# Designing a minibinder for the high-affinity choline transport protein

The target is the high-affinity choline transport protein, a BCCT-family transporter from Enterobacteriaceae.

Target sequence: MYKSLKVEDYRRESANRDTAPRPLGLQDRLSWKKRLSRLMNYPGTRYTKQMMETVCYPAMEEVAQELRLRGAYVELKSLPPEEGQQLGHLDLLVHMGEEQNFVYQIWPQQYSVPGFTYRARSGKSTYYRLETFLLEGSQGNDLMDYSKEQVITDILDQYERHLNFIHLHREAPGHSVMFPDA

Starting binder sequence: MSLSELRAEAARAAPGNPLLMAAFRRILQQHRDAVDRDRRRGGDPDRDRRRNNQRLRPSLRKFLVAAALINRR

A model of the two together, with the target as the first chain:
């Protein structure tokens, strides 16, 4: 159960050294105008849907496939929009036998464009963040403009945090439990 | 579902489960921190309260969805 992806490629490290959400070529470090444009980027519904379909879901699918090859029971779902919403959400569920399941979700969350930005001059518009929901750690990483590989890395980071949380609870009062069979 | 109903349901889902308790406490703490930050800025308290509640609502909904999945067989 705990054998997959837990171990050798990861340390229990902070994600605070994360690379830029959209890795670009060398020329981007020299092009301040492109950097400024990205800072003013406010993704709409169509762009967000394309990110979910072409990056996020495929990343989750690759992780699910690898876990299934290693014997894990994994459910991956794309949920439809709720009433009044334009976009649904993505659920990756890894069953953990007698332990609590690992849950990784990606929610498109809508926000208002700030009134002082260039985009706000075109009217009252909204934009999306692609927010992860975490039971184990920091809330609300925004996956917008991540590559598929960057999403995979985030899933694995969260999976490791979940396994560590399970391990600590087994070791608390009177139990000493090493990491599950890696 | 109303915000008070979501909060009550989350409060019922979390006890006895350390992972859910930790997540629920974090959601509530983030809400309190946002409220405190807005009070320090001295804006319109009714507008600020409405905005903060509108942000709390989706966090509790996401929590309840995750809570339903974490024990799913």
């Amino acid at each position: 159960m705990y054998k997959s992806l837990k171990v050798e490629d990861y340390r229990r490290e902070s994600a605070n050294r994360d690379t830029a959400p959209r890795p670009l070529g060398l020329q981007d470090r020299l092009s301040w105008k492109k950097r400024l444009s990205r800072l003013m980027n406010y993704p709409g519904t169509r762009y967000t849907k394309q990110m979910m379909e072409t990056v996020c879901y495929p990343a989750m699918e690759e992780v699910a496939q690898e876990l299934r090859l290693r014997g894990a029971y994994v459910e991956l779902k794309s949920l439809p929009p709720e009433e009044g919403q334009q976009l649904g959400h993505l659920d990756l569920l890894v069953h953990m036998g007698e332990e609590q399941n690992f849950v990784y979700q990606i929610w498109p969350q809508q926000y208002s464009v700030p009134g002082f930005t260039y985009r706000a001059r075109s009217g009252k518009s909204t934009y999306y963040r692609l927010e992860t929901f975490l039971l184990e750690g920091s809330q609300g990483n925004d996956l917008m403009d991540y590559s598929k590989e960057q999403v995979i890395t985030d899933i694995l980071d969260q999976y490791e945090r979940h396994l560590n949380f399970i391990h600590l609870h087994r070791e608390a009062p009177g139990h000493s439990v090493m990491f599950p069979d890696a | 579902m109303s915000l008070s109903e979501l909060r009550a349901e989350a409060a019922r889902a979390a006890p006895g489960n350390p992972l859910l308790m930790a997540a629920f406490r974090r959601i509530l703490q983030q809400h309190r921190d946002a409220v405190d930050r807005d009070r320090r800025r001295g804006g319109d308290p009714d507008r600020d309260r409405r905005r903060n509640n509108q942000r709390l609502r989706p966090s509790l909904r996401k929590f309840l969805v995750a809570a339903a999945l974490i024990n799913r067989r």

All structures and binding effects here are computed predictions that experiments would have to confirm.

## Trial 1

Q: With the starting binder as the baseline, what happens with L69A in helix 3 and R73L in the tail?

A: Predicted binding is much weaker. Binder L69 lies against target strand residues D91, L93 and V103, and its backbone hydrogen-bonds to target N101. Alanine reaches only L93. Binder R73 has little contact to lose, so the shortened side chain at 69 is the likelier cause.

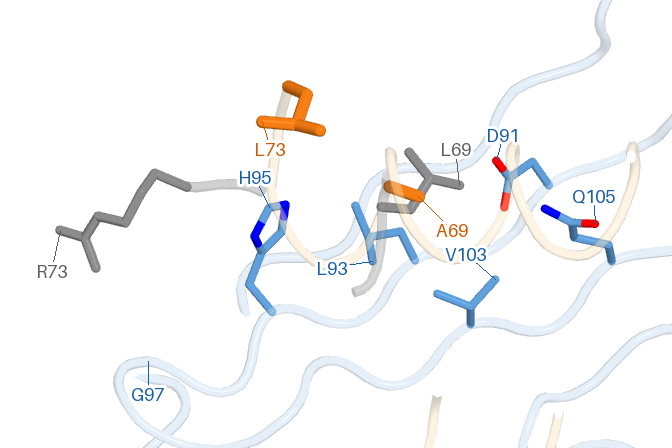
L69A and R73L near target D91, L93, H95 and V103, with old side chains gray, new ones orange and target residues blue. Only one of the repeated predictions is pictured each time, with dashes for its possible hydrogen bonds; only those that persist from model to model count as bonds in the text.

## Trial 2

Q: How does the binder fare with R26Q in helix 2 plus A66G and L69M in helix 3?

A: It scores far below the baseline and has no reliable modelled position. In the baseline, binder R26 hydrogen-bonds to the target backbone at L135 and G137, while binder A66 rests on target F133 and L135. Glycine removes that methyl group and may loosen the helix, though any of the substitutions could be responsible.

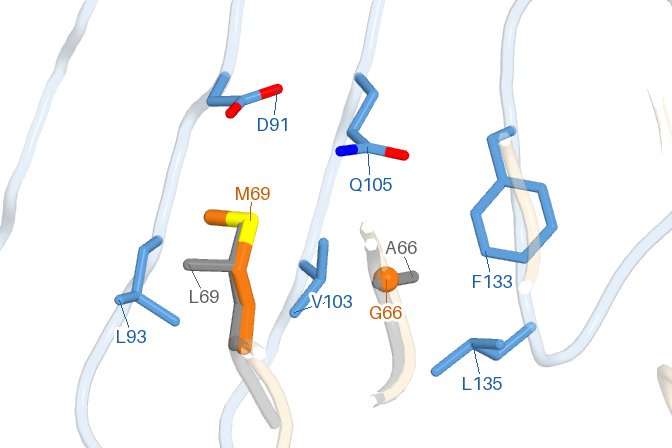
L69M and A66G with target L93, V103, F133 and L135.

## Trial 3

Q: What about A23V in helix 2, with S59E and L69A in helix 3?

A: These are expected to hurt greatly, and the binder's placement is uncertain. The leucine at 69 is lost again. Valine may also crowd target L135, and glutamate puts a charge where serine grazed the nonpolar ring of target F133.

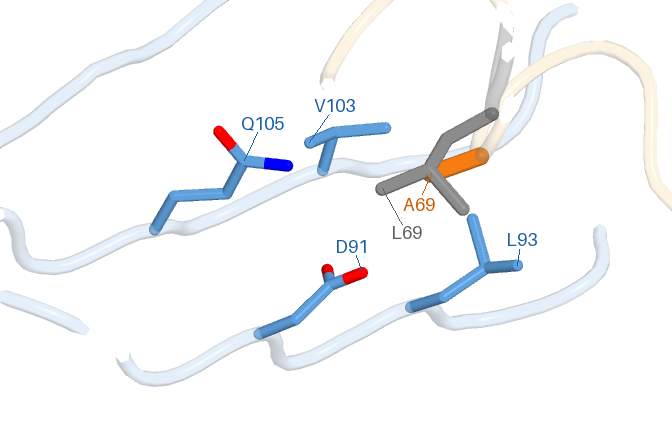
L69A with target D91, L93, V103 and Q105.

## Trial 4

Q: What follows from L19H and L20Q in helix 2, together with I70V in helix 3?

A: The design is predicted to bind worse. Both binder leucines touch target L135, whereas H19 loses that contact and Q20 hardly reaches it. Binder V70 preserves the isoleucine's contacts, which points to poorer nonpolar coverage of target L135 as a possible cost.

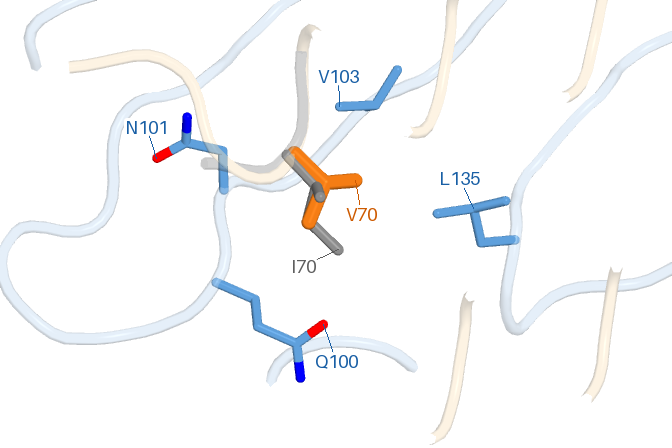
I70V with target Q100, N101, V103 and L135.

## Trial 5

Q: How do L19Q in helix 2 and K62L and N71F in helix 3 affect the binder?

A: Predicted binding is far weaker, with no dependable model of the complex. Binder K62 normally lies across target W107 and F133, hydrogen-bonds to Q109 and forms a salt bridge with E131. Leucine cannot make those polar links and glutamine makes binder position 19 less hydrophobic, but the cause is unresolved.

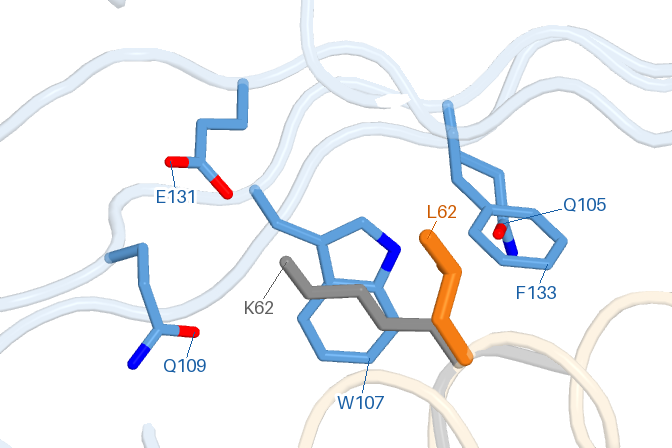
K62L laid onto the earlier design's pose, with target W107, Q109, E131 and F133.

## Trial 6

Q: What happens when P18R in helix 2 joins K62R and L69F in helix 3?

A: The result is far inferior by the score. Binder R62 keeps the lysine's contacts, but R18 gives up the proline's packing against target F165 and H169. Binder F69 reaches target E75 and K77 while leaving V103 and N101. Binder F63 and A66 also lose target L135, suggesting that the ring disturbs how helix 3 sits.

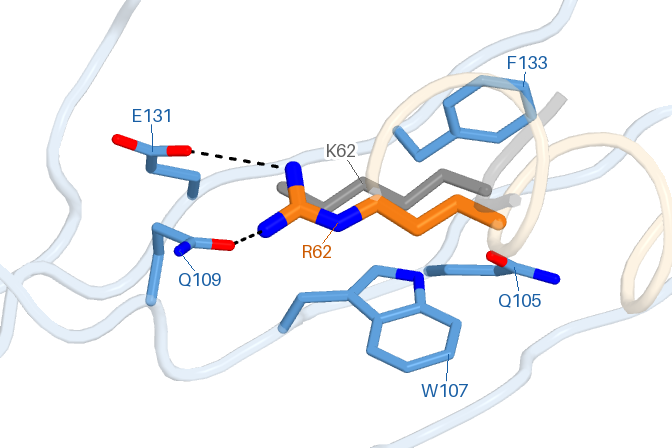
K62R with target W107, Q109, E131 and F133.

## Trial 7

Q: What do R55Q, S59D and R61I, all in helix 3, do together?

A: The binder is predicted to bind much worse, and its position cannot be assigned with confidence. Isoleucine cannot replace the salt bridge from binder R61 to target E82. The set also makes the helix more negative, which may suit this acidic neighbour poorly.

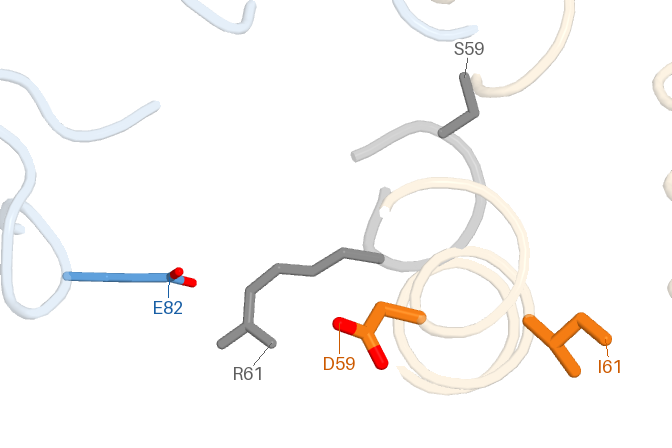
R61I and S59D laid onto the earlier design's pose, with target E82.

## Trial 8

Q: How do the loop substitutions N17S and R72N compare with the baseline?

A: They score below it. Binder S17 still hydrogen-bonds to target Q100. Binder N72 keeps a backbone bond to target N101 but loses the salt bridge to E75 and the contacts with L93 and H95, so arginine's reach and charge probably matter here.

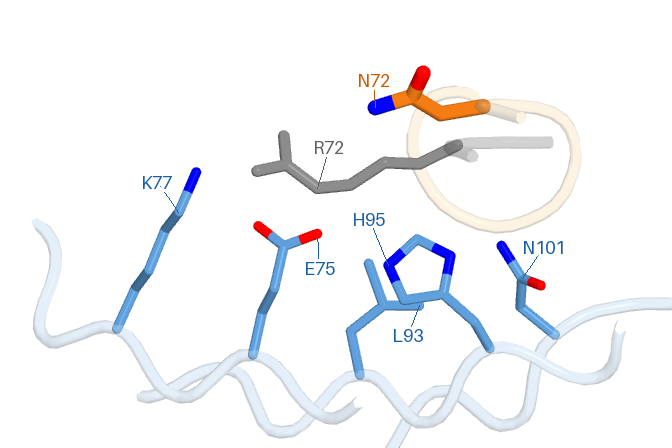
R72N with target E75, L93, H95 and N101.

## Trial 9

Q: What is the effect of V65S and I70T in helix 3?

A: Predicted binding is stronger, and both substitutions enter the baseline. Binder S65 trades packing against target W107 for a hydrogen bond to Q105. Binder T70 retains its backbone bonds to target N101 and its contact with L135, while adding hydrogen bonds to Q100 and the N101 backbone. Binder N71 now bonds to target Q100 too. Small hydroxyl side chains appear to suit these polar partners, though neither substitution is tested alone.

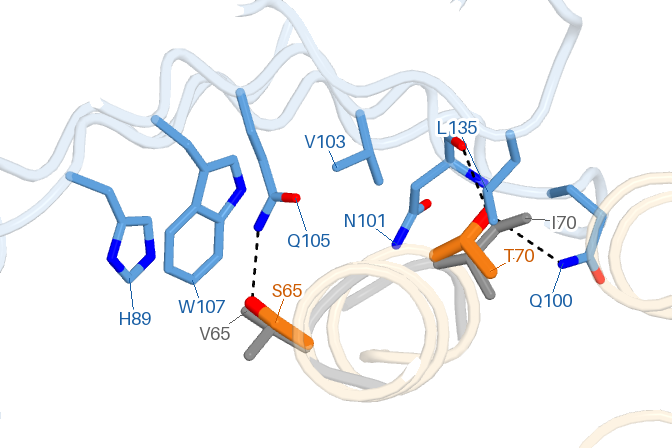
I70T and V65S with target Q100, N101, Q105, W107 and L135.

## Trial 10

Q: What comes of A23F and Q30T in helix 2, plus R61H in helix 3?

A: The design scores far below the baseline. Binder F23 reaches target F133, but binder I27 loses that same partner, as though displaced by the ring. The salt bridges from binder positions 61 and 62 to target E82 and E131 also disappear.

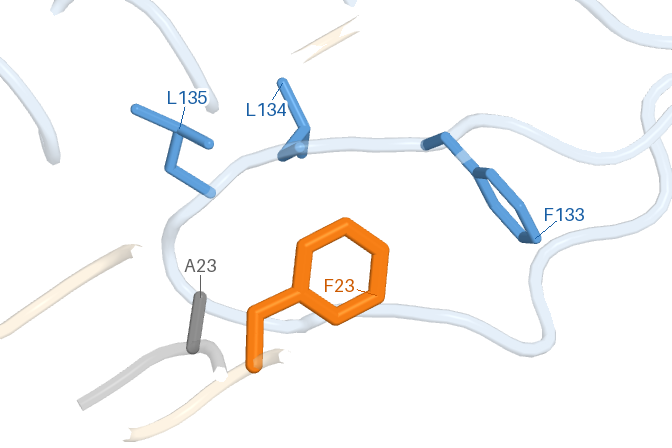
A23F with target F133, L134 and L135.

## Trial 11

Q: How does the binder respond to K62A and T70H in helix 3, with R72T in the tail?

A: It is predicted to bind far worse and shifts on the target. Binder A62 touches target F133 and L134 but misses W107, Q109 and E131. Binder H70 loses target L135, and T72 makes no lasting contact. Loosening several anchors at once plausibly lets the binder slide.

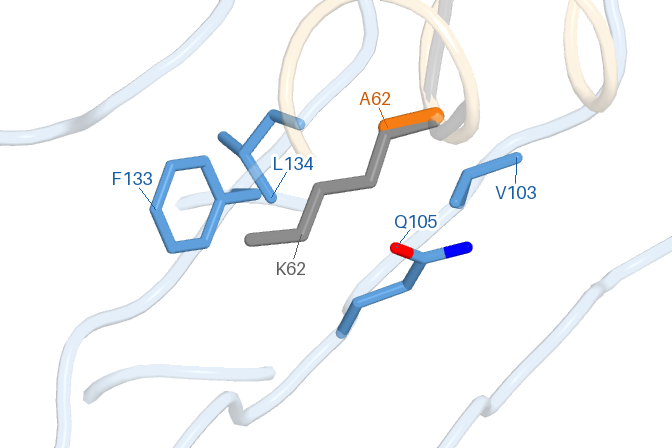
K62A, with the old binder laid onto the new pose, near target F133 and L134.

## Trial 12

Q: What about L19Y in helix 2, with R55M and P58S in helix 3?

A: This set is expected to help and is carried forward. Binder Y19 keeps the leucine's packing and adds hydrogen bonds to target E136 and H162, as tyrosine offers both a broad nonpolar face and a polar tip. Binder M55 settles against target Q109 and Y111, where arginine had no stable contact. Binder S58 hydrogen-bonds to target Q109, which proline only brushed. Any of these could contribute.

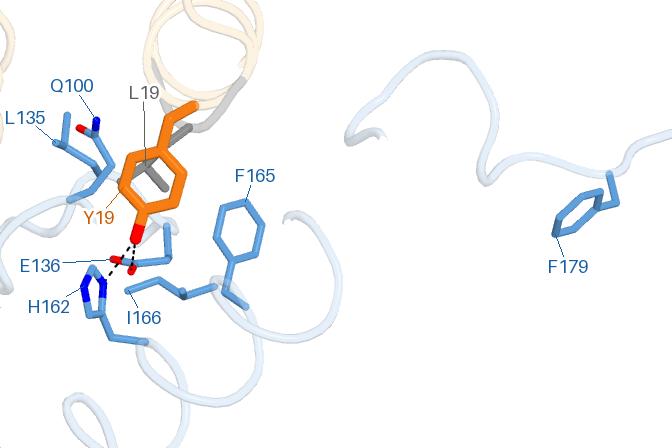
L19Y with target L135, E136, H162 and F165.

## Trial 13

Q: What happens with L69Y in helix 3 and R72M in the tail?

A: Predicted binding is much weaker. Binder Y69 gains a hydrogen bond to target D91, but the backbone of neighbouring T70 loses its bonds to target N101. Binder M72 also gives up the salt bridge to target E75. The new bond apparently cannot offset these losses.

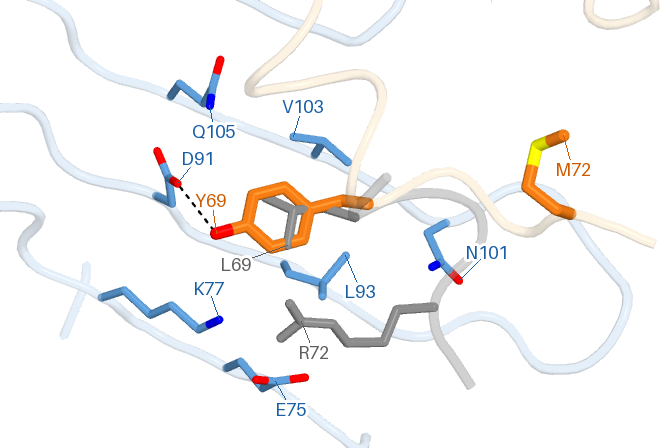
L69Y and R72M with target E75, D91, L93 and N101.

## Trial 14

Q: How do M55N, S65Y and L69S in helix 3 fare?

A: They are far inferior by the score. Binder N55 leaves the interface, and Y65 exchanges the bond to target Q105 for contact with H89. Binder S69 bonds to target D91 but loses V103, while binder T70 loses target L135 and part of its N101 bonding. The end of the helix seems less well seated.

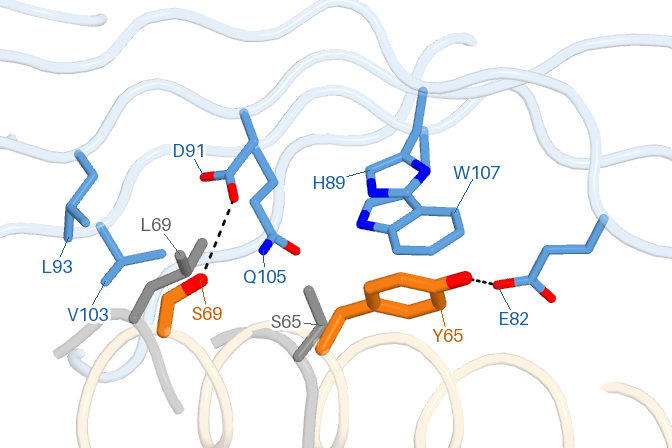
L69S and S65Y with target H89, D91, V103 and Q105.

## Trial 15

Q: What do the adjacent helix 3 substitutions S65R and A66V do?

A: They are expected to hurt severely, and no trustworthy binding arrangement emerges. In the baseline, binder S65 bonds to target Q105 and binder A66 fits against target F133 and L135. Larger side chains may not fit there, and valine also favors helices less than alanine does.

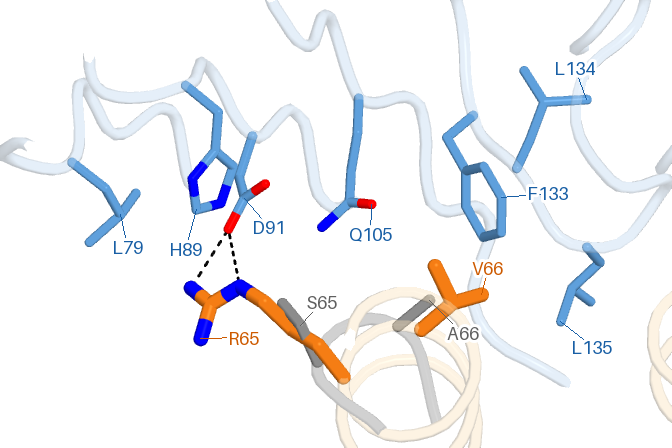
A66V and S65R with target Q105, F133 and L135.

## Trial 16

Q: What follows from A14S in helix 1, with K62A and T70I in helix 3?

A: The design scores far below the baseline, and the binder moves. Position 14 stays out of contact. Binder A62 still touches target W107 and F133 but loses Q109, while binder I70 loses the threonine's hydrogen bonds. Binder Y19 also parts from target L135 and E136, so the disruption seems to spread to helix 2.

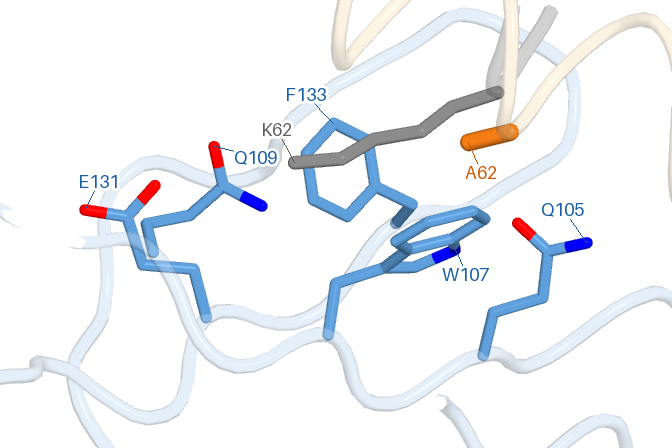
K62A with target Q105, W107, Q109 and F133.

## Trial 17

Q: What is the effect of M55Q in helix 3 and R73N in the tail?

A: Predicted binding is about the same, so the baseline stays. Binder Q55 only skims target Q109 and Y111, and binder position 73 remains marginal beside target H95. The methionine's packing therefore seems to contribute little.

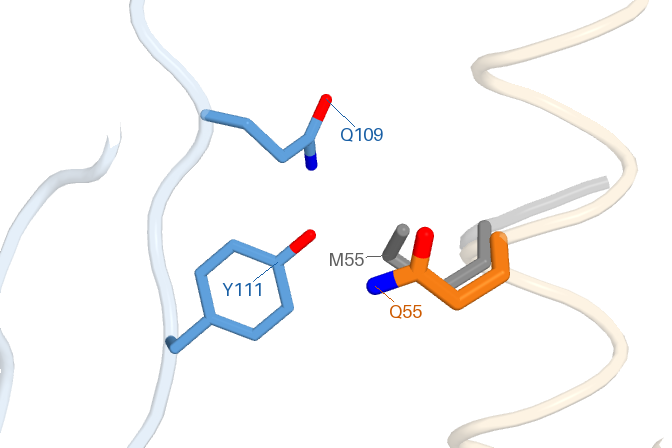
M55Q with target Q109 and Y111.

## Trial 18

Q: How does the binder fare with P15A in helix 1, L20T in helix 2 and K62M in helix 3?

A: It is predicted to bind better, and all three substitutions are kept. Binder A15 makes no lasting target contact, and T20 largely withdraws from target L135. Binder M62 loses the bond to target Q109 but stays against W107 and F133, and binder S65 gains contact with target W107. In the baseline, K62 already lacks its salt bridge to target E131, so an uncharged, flexible chain may suit the aromatic patch better. Replacing proline could also steady helix 1.

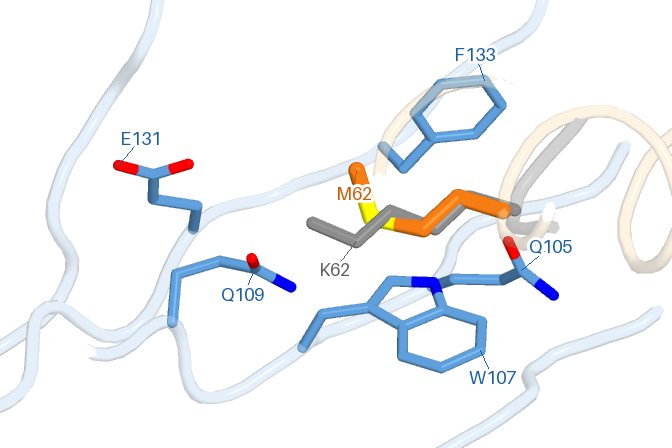
K62M with target W107, Q109, E131 and F133.

## The final design

The best design comes from trial 18 and scores far above the start. It carries P15A, L19Y, L20T, R55M, P58S, K62M, V65S and I70T.

Final binder sequence: MSLSELRAEAARAAAGNPYTMAAFRRILQQHRDAVDRDRRRGGDPDRDRRRNNQMLRSSLRMFLSAAALTNRR

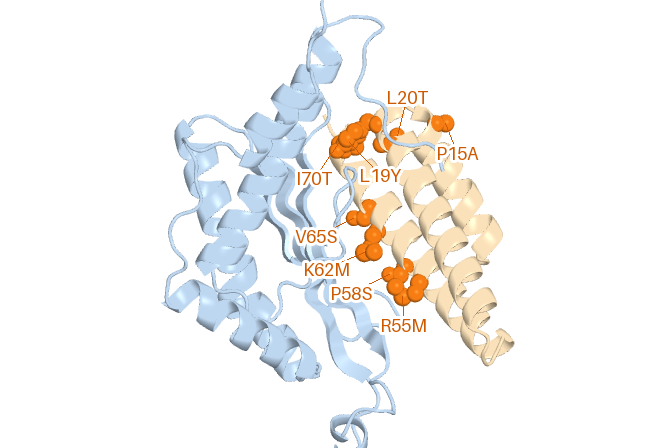
The final complex, with the target pale blue, the binder pale orange and side chains that differ from the start as orange spheres.

## What this target wants from a binder

The predictions favor nonpolar coverage of target W107, F133 and L135, supplied by binder I27, M62 and F63, with small alanines at 23 and 66. They also favor leucine at binder position 69, against target L93 and V103. Every design replacing it, whether with a smaller, more flexible or aromatic residue, is predicted to bind far worse.

Around this core, the favored binder side chains carry hydroxyls: Y19 for target E136 and H162, S58 for target Q109, S65 for target Q105, and T70 for target Q100 and N101. Binder R26 reaches the target backbone at L135, and binder R72 pairs with target E75. Binder positions 55 and 73 appear more tolerant.

The predictions argue against added bulk at binder positions 23, 65 and 66, glycine at 66, alanine at 62, acidic residues at 59, and replacing R61 or R72. Because every trial combines substitutions, each of these preferences remains an inference.